# A nanobody on the sorting domain of a Chryseobacterium protein

The surface this nanobody covers is a stretch of β-strands and adjoining loops, where aliphatic side chains mix with small polar ones and lysines. It belongs to a secretion system C-terminal sorting domain-containing protein from Chryseobacterium.

Target sequence: MSLPNPTIDILNIKTDSKINSVSVVDLTGRKVNVRLDSDKVDVRSLPAGTYLINVETKDGISTEKFIKK

Starting nanobody: QVQLQESGGGLVQAGGSLRLSCAASGSISQILLMGWYRQAPGKQRELLASIFVDDETHYADSVKDRFTISRDNAKNTVYLQINSLKPEDTAVYYCNSLSLNDDGEFEFYWGQGTQVTVSS

The two are predicted to dock like this:
């Protein structure tokens, strides 16, 4: 799995599998609400900063870091 | 489950240094990052530094010139070197970990804290 870094509006998740769910936390452990549309995650509402995203597919769970500008 | 134990706090004069330690035990293979926070009386807990499992680090702007986070994998221990201490650095310092559990959910664990007191 690969993610653009940094991102401004939309985080595109490149994966071969359907994304079942995502969850996003900031570095303090606060869960943040984002919208998943297929392979795109809308991060426009997030403050600038570093985040972790947890991506669930049929193949398992992937965790990646991304930077919001 | 992850358990965290901080140590290394104490009383120090302004301009001095301390090295804080945070030993991790339990399900340590699931840890994604560890971090150091502090909470001064009457203030909210603030993130100071984080270290990811790949050794990438992050620092709050307020401390990036004076604080250094590091890790000793053989001891499962993360350190915070805190230099050029000022009275305003007086706080309880907490270690924290962010882990991914077997269900694929983020879990957060906190230590008990270690007091750092900086006298003028």
């Amino acid at each position: 799995m690969s993610l653009p870094n940094p991102t401004i509006d939309i985080l595109n998740i490149k994966t071969d599998s359907k994304i079942n769910s995502v969850s996003v936390v900031d570095l303090t452990g606060r869960k943040v609400n984002v919208r998943l549309d297929s392979d795109k995650v809308d991060v426009r509402s997030l403050p600038a900063g570093t985040y972790l995203i947890n991506v669930e597919t049929k193949d398992g769970i992937s965790t990646e870091k991304f930077i919001k500008k | 489950q992850v358990q965290l134990q901080e140590s290394g706090g104490g009383l120090v004069q302004a301009g001095g240094s301390l090295r804080l330690s945070c030993a991790a035990s339990g399900s340590i293979s699931q840890i994604l990052l560890m971090g150091w926070y502090r909470q001064a009386p009457g203030k909210q807990r603030e993130l100071l530094a984080s270290i990811f499992v790949d050794d990438e680090t992050h620092y709050a702007d307020s401390v990036k010139d004076r604080f250094t986070i590091s890790r000793d994998n053989a001891k499962n221990t993360v350190y915070l070197q805190i230099n050029s201490l000022k009275p305003e650095d007086t706080a309880v310092y907490y270690c924290n970990s962010l882990s991914l559990n077997d269900d694929g959910e983020f879990e957060f664990y906190w230590g008990q804290g270690t007091q750092v007191t900086v006298s003028s």

All structures here are computed, and every verdict on binding is a prediction drawn from scoring a modeled interface. Residues are numbered sequentially along each chain, not by an antibody scheme. Every mutation is in the binder, and each mutant is built from and compared with the reference, the best design so far. The first reference is the starting nanobody, which the model cannot place reliably on the target.

## CDR2 and CDR3

What happens with D to Q at position 54 and F to I at position 106?

The mutant ranks lower. It removes a negative charge from CDR2 and an aromatic ring from CDR3, but neither design docks convincingly, so contacts cannot tell us which change matters.

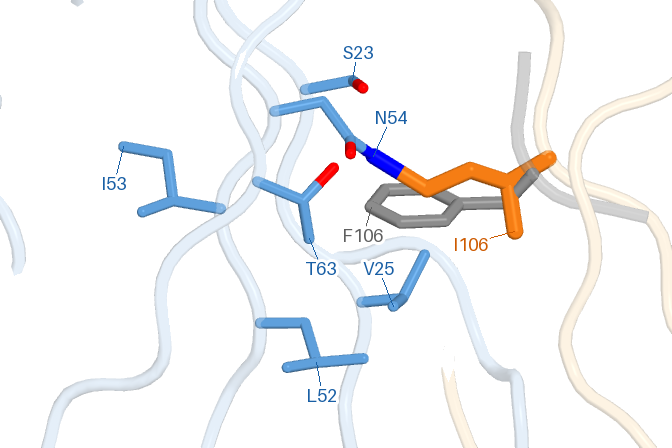
F to I at position 106 near target V25, L52 and N54, with the old side chain gray, the new one orange and target residues blue. The close-ups each come from a single predicted structure, whose polar contacts are dashed; the text follows the consensus of the predictions, so the two can differ.

How does F to D at position 106 fare?

It is inferior by the score. The pose stays uncertain, although a small, charged aspartate is chemically a poor substitute for a large nonpolar ring.

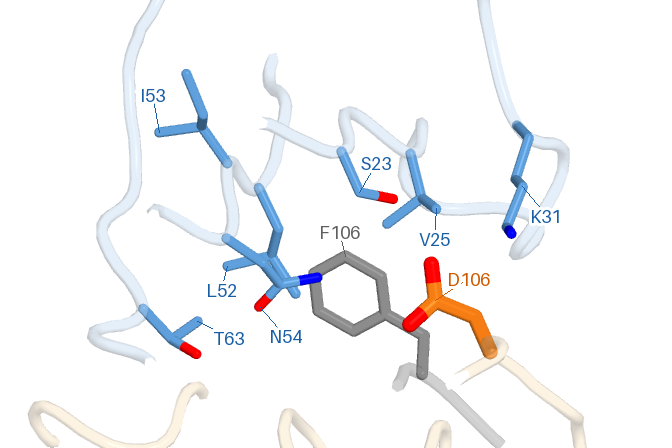
F to D at position 106, with target V25, K31, L52 and N54.

What comes of E to W at position 56?

The ranking is about level. The CDR2 tryptophan rests against target T50 and K65, where the glutamate had no reliable placement. An indole can lie along a lysine's carbon chain, but these contacts bring no clear advantage, and the start remains the reference.

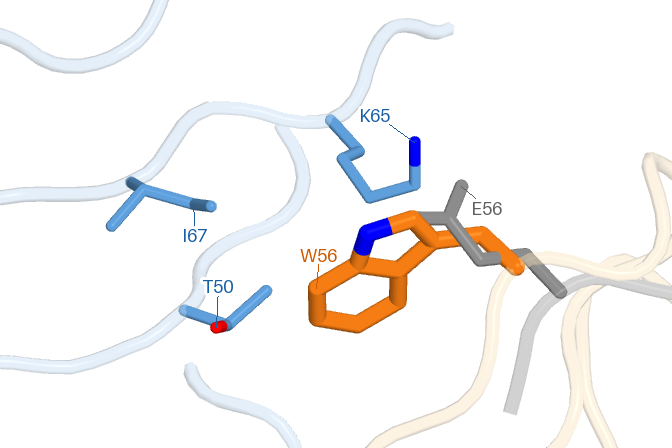
E to W at position 56, with target T50, K65 and I67.

What about F to I at position 106 on its own?

This is a predicted loss, again without a trustworthy pose. Isoleucine is therefore enough to lower the rank without the position 54 mutation, which suggests that being hydrophobic is not sufficient here.

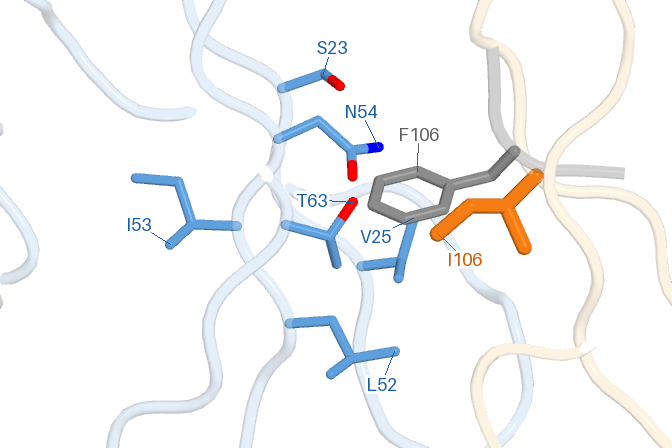
F to I at position 106, with target V25, L52, I53 and T63.

How does H to W at position 58 compare?

The two designs are roughly tied. The histidine's position was uncertain, whereas the tryptophan meets target L27. This nonpolar pairing is chemically reasonable, but it does not improve the rank and is not kept.

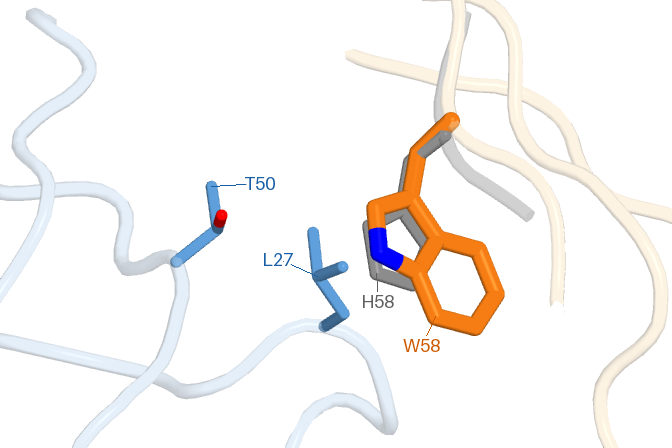
H to W at position 58, with target L27 and T50.

What does G to A at position 104 do?

The prediction hardly moves. Alanine adds a methyl group and restricts the CDR3 backbone, yet the binder still has no settled position on the target.

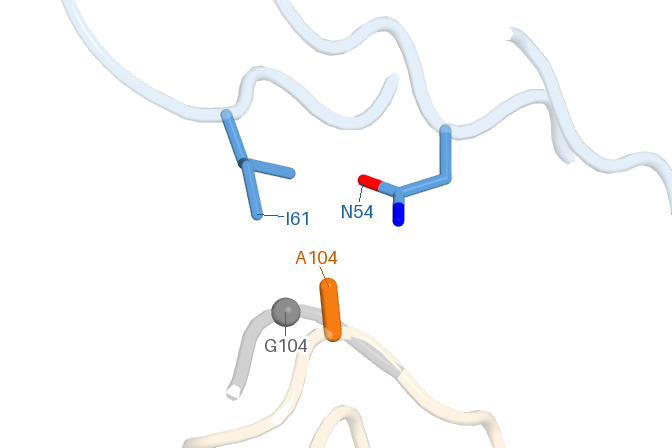
G to A at position 104, with target N54 and I61.

## Side chains in all three loops

What follows from L to G at position 32 together with L to A at position 98?

The pair ranks lower. Both mutations remove nonpolar bulk, in CDR1 and CDR3 respectively. With no dependable complex before or after, the loss cannot be traced to either one.

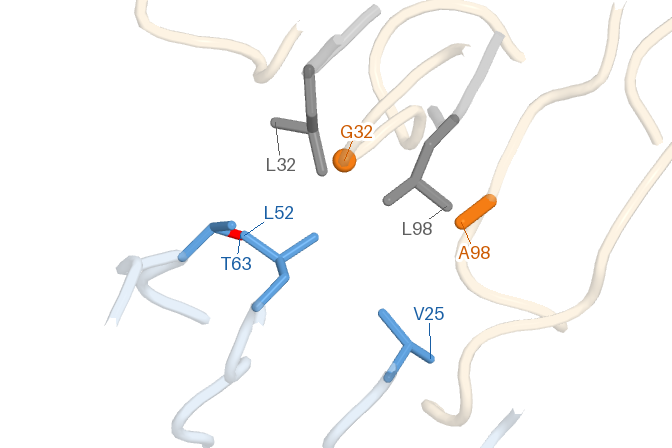
L to G at position 32 and L to A at position 98, with target V25, L52 and T63.

How do G to K at position 104 and F to Y at position 108 fare together?

There is no clear predicted change. CDR3 acquires a positive charge and a hydroxyl group, keeps its ring at 108, and still cannot be placed with confidence.

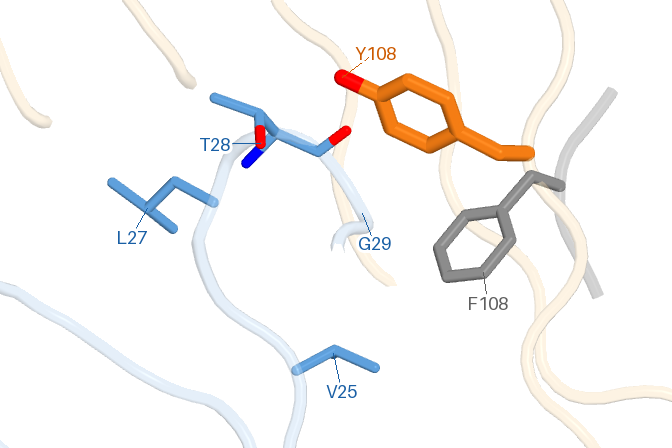
F to Y at position 108, with target V25, L27, T28 and G29.

What about L to Y at position 32 with F to Y at position 52?

This mutant is inferior by the score. Both side chains, in CDR1 and CDR2, become larger and more polar, but the docking is too uncertain to explain the result.

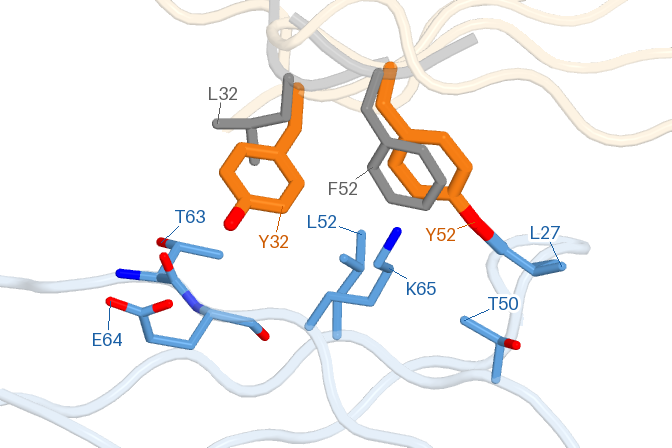
L to Y at position 32 and F to Y at position 52, with target L27, T50, L52 and K65.

What is the effect of F to L at position 108?

It brings a large predicted gain, and the mutant becomes the reference. The binder now has a well-defined pose, with its L108 against T28 and G29 in a target loop. A smaller, nonaromatic side chain may let CDR3 settle where a ring does not, which would fit the lack of progress in the mutant carrying tyrosine here.

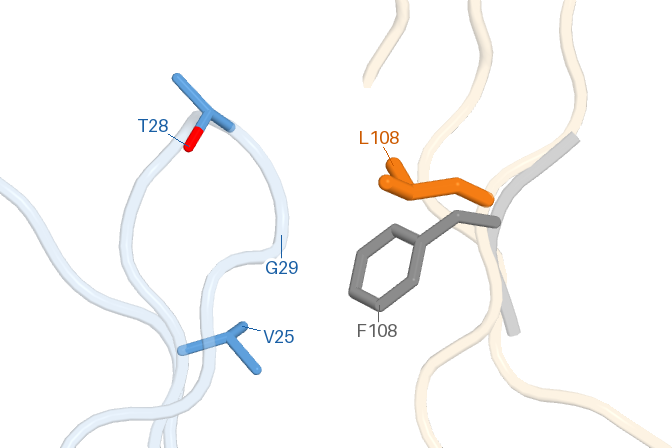
F to L at position 108, with target V25, T28 and G29.

## CDR3 and the target's strands

How does F to L at position 106 fare?

It ranks far lower. In the reference, binder F106 spreads over target V25, L52, I53, N54 and T63, while leucine reaches only V25 and N54. Binder L32 also loses its contact with target L52. A broad, flat ring seems to cover these strands better than a branched chain.

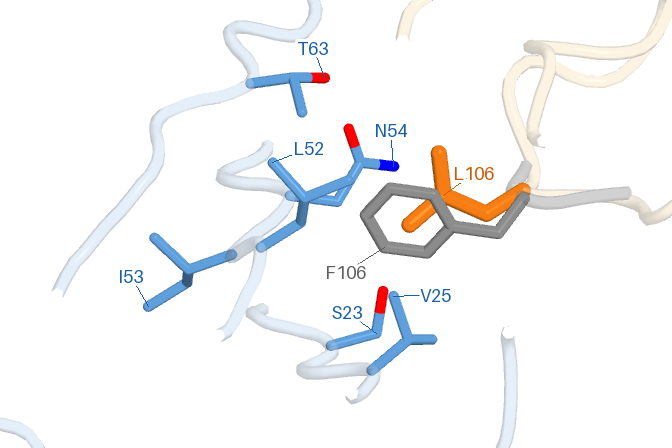
F to L at position 106, with target V25, L52, I53, N54 and T63.

What comes of L to F at position 100?

The predicted loss is large. The leucine only grazes target N54 and T63, whereas phenylalanine presses against N54 and I61, and binder L98 comes away from target L52. The ring may be too bulky for this partly polar spot, so added packing need not help.

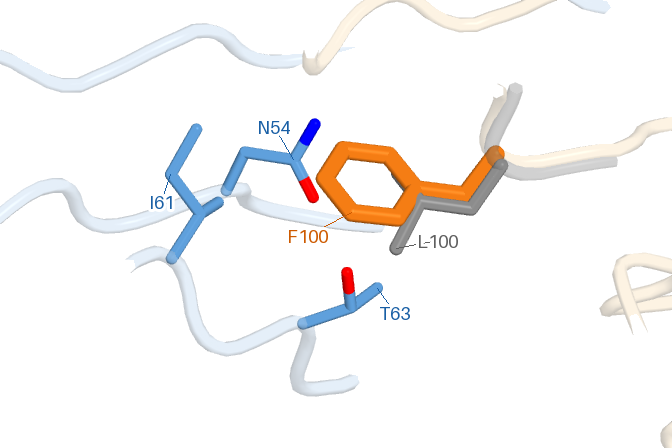
L to F at position 100, with target N54, I61 and T63.

What happens with F to V at position 52 and F to L at position 106?

The mutant is far inferior by the score, and its pose is no longer reliable. In the reference, binder F52 lies against target L27 and K65, and binder F106 covers the strands around target V25 and L52. Leucine at 106 is already costly alone, so valine's share is unknown.

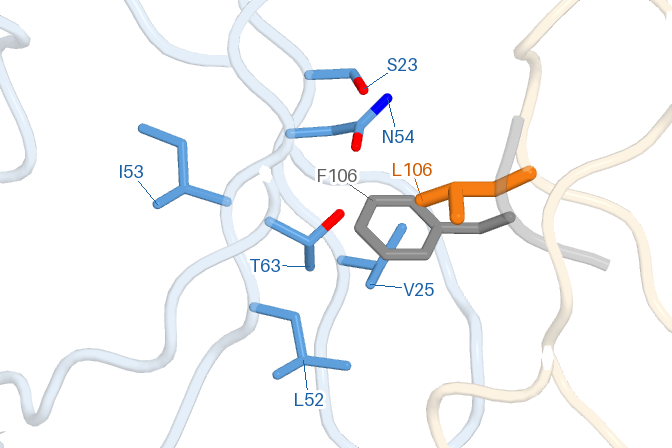
F to L at position 106, with target V25, L52, N54 and T63.

How does L to S at position 100 compare?

It ranks higher and is carried forward in the new reference. Serine replaces leucine's glancing contacts to target N54 and T63 with a hydrogen bond to N54. Taken with the phenylalanine result, this suggests that a small polar group suits the spot. The gain comes even though binder L98 leaves target L52 and binder L108 leaves target T28 and G29, so leucine's benefit at 108 may not depend on those contacts.

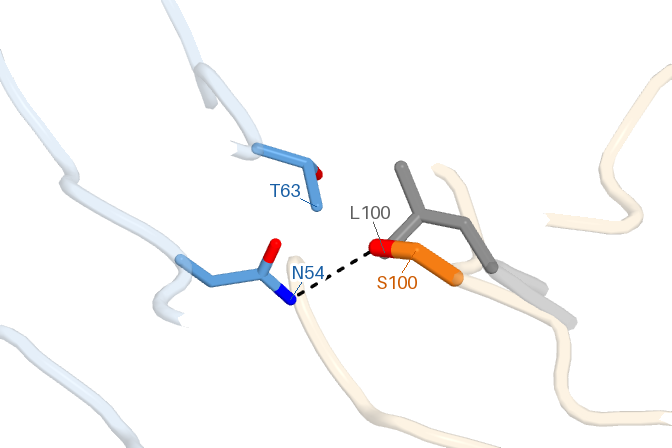
L to S at position 100, with target N54 and T63.

## CDR1, CDR2 and position 106

What follows from H to F at position 58 with F to H at position 106?

The result is a large predicted loss. Binder position 58 touches target L27 with either side chain. Histidine at 106 keeps target S23, V25 and N54 and adds a hydrogen bond to N54, but gives up V24, L52 and I53.

Elsewhere, binder F52 gains target T50 and L52, binder E105 forms a salt bridge with target K31, and the binder's framework Y37 loses target T28. Reduced nonpolar coverage at 106 is a plausible cause, though neither mutation is tested alone.

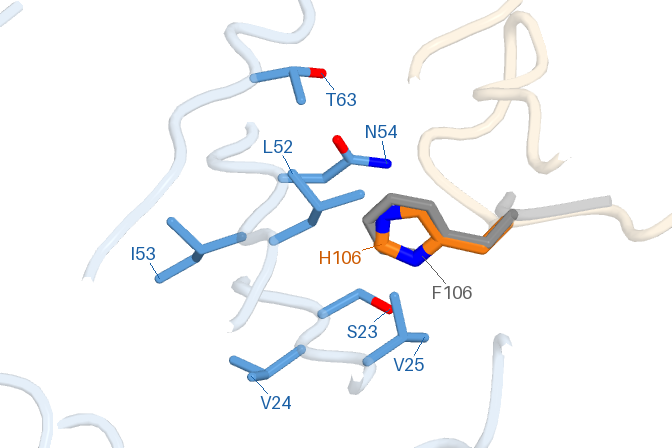
F to H at position 106, with target S23, V24, V25, L52, I53 and N54.

What about L to A at position 32 with H to I at position 58?

This pair is superior by the score and becomes the reference. Alanine only brushes target L52 and T63, against which the leucine was packed. Isoleucine keeps the histidine's contact with target L27 and adds T50.

Binder L33, F52 and E56 gain contacts with target L27, L52 and K65, respectively, while binder F106 loses target S23. CDR1 and CDR2 may be seating more snugly, but the credit cannot be divided between the mutations.

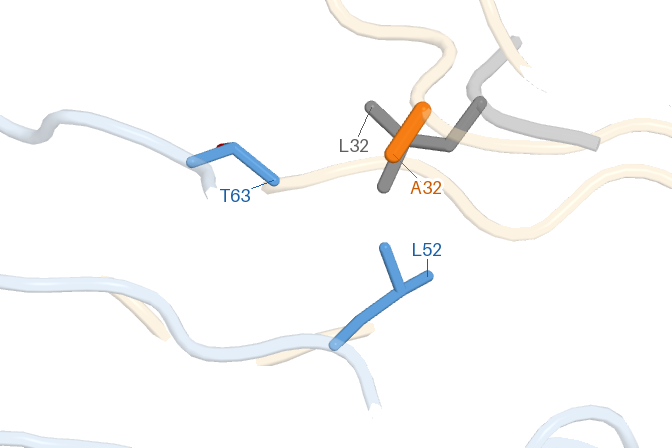
L to A at position 32, with target L52 and T63.

What does M to V at position 34 do?

The mutant ranks far lower. Neither side chain makes lasting contact with the target, so contacts do not explain the drop. This position usually points into a nanobody's core, where a shorter, β-branched residue could alter the support for CDR1.

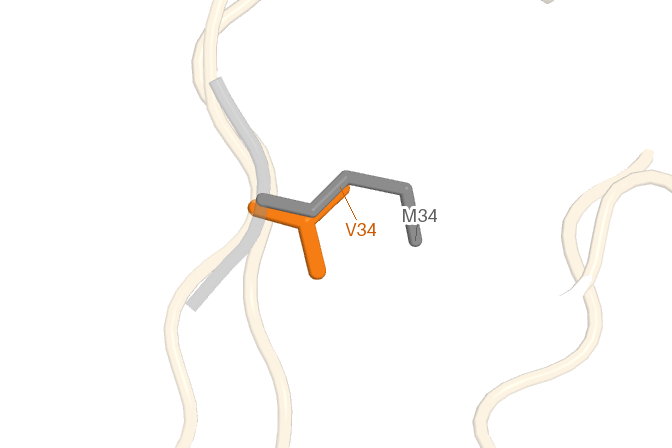
M to V at position 34, with no target residue near enough to be drawn.

How does F to Q at position 106 fare?

It is far inferior by the score. The phenylalanine sits on target V25, L52, I53, N54 and T63, but with glutamine the model finds no convincing pose. A flexible polar amide is probably ill suited to covering those valine and leucine side chains.

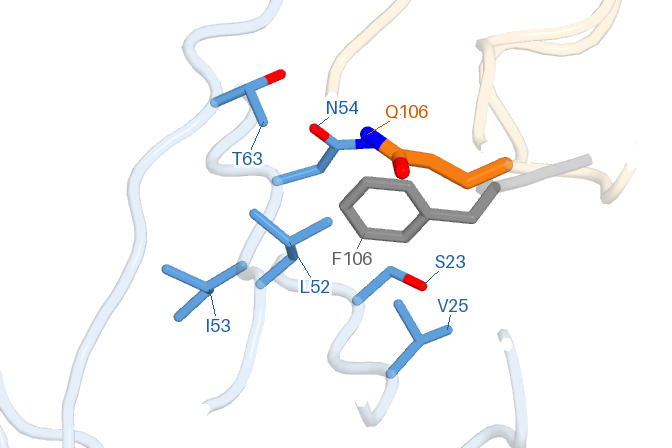
F to Q at position 106, laid onto the earlier design's pose, with target V25, L52, I53 and N54.

What is the effect of F to L at position 106 in the current reference?

It is a large predicted loss. This time leucine retains target V25, L52, N54 and T63, missing only I53. Binder L98 gains target V25 and L27, and binder L108 regains target T28. However, binder E56 loses its packing on target K65, and binder E105 loses a hydrogen bond to target S23. Touching nearly the same residues apparently does not reproduce the fit of the ring.

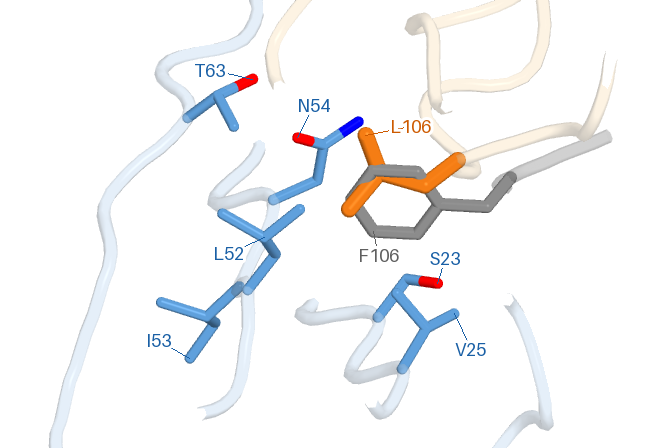
F to L at position 106, with target S23, V25, L52, I53, N54 and T63.

## The whole interface

The best design carries L to A at position 32, H to I at position 58, L to S at position 100 and F to L at position 108. It ranks far higher than the start, and its interface is modeled with confidence.

Final nanobody: QVQLQESGGGLVQAGGSLRLSCAASGSISQIALMGWYRQAPGKQRELLASIFVDDETIYADSVKDRFTISRDNAKNTVYLQINSLKPEDTAVYYCNSLSSNDDGEFELYWGQGTQVTVSS

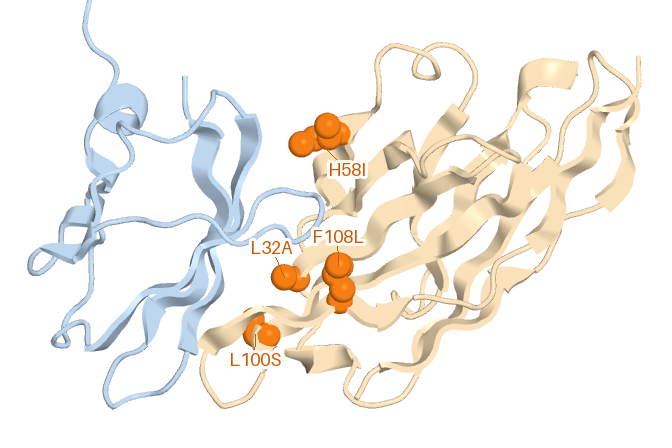
The whole final complex, with the target pale blue, the binder pale orange and the side chains that differ from the start as orange spheres.

The predictions favor phenylalanine at binder position 106, lying across target V25, L52, I53, N54 and T63. Every mutant that replaces it ranks lower, whether with an aliphatic, polar or charged residue. Nonpolar packing continues with binder L33 on target L27 and L52, binder F52 on target L27, T50, L52 and K65, binder I58 on target L27 and T50, and binder L98 on target G29 and L52.

Around this packing, the model favors polar partners. A small serine at binder position 100 hydrogen-bonds to target N54 and T63, and the backbone of binder G104 also bonds to target N54. Binder D54 and E56 form salt bridges with target K65, while binder E105 pairs with target K31 and hydrogen-bonds to target S23. These acidic contacts appear in the model, but the mutants do not establish that they are required.

The predictions also favor leucine over phenylalanine at binder position 108, and alanine at 32 in combination with isoleucine at 58. They argue against a bulky ring at 100, valine in place of M34 and, most consistently, giving up F106.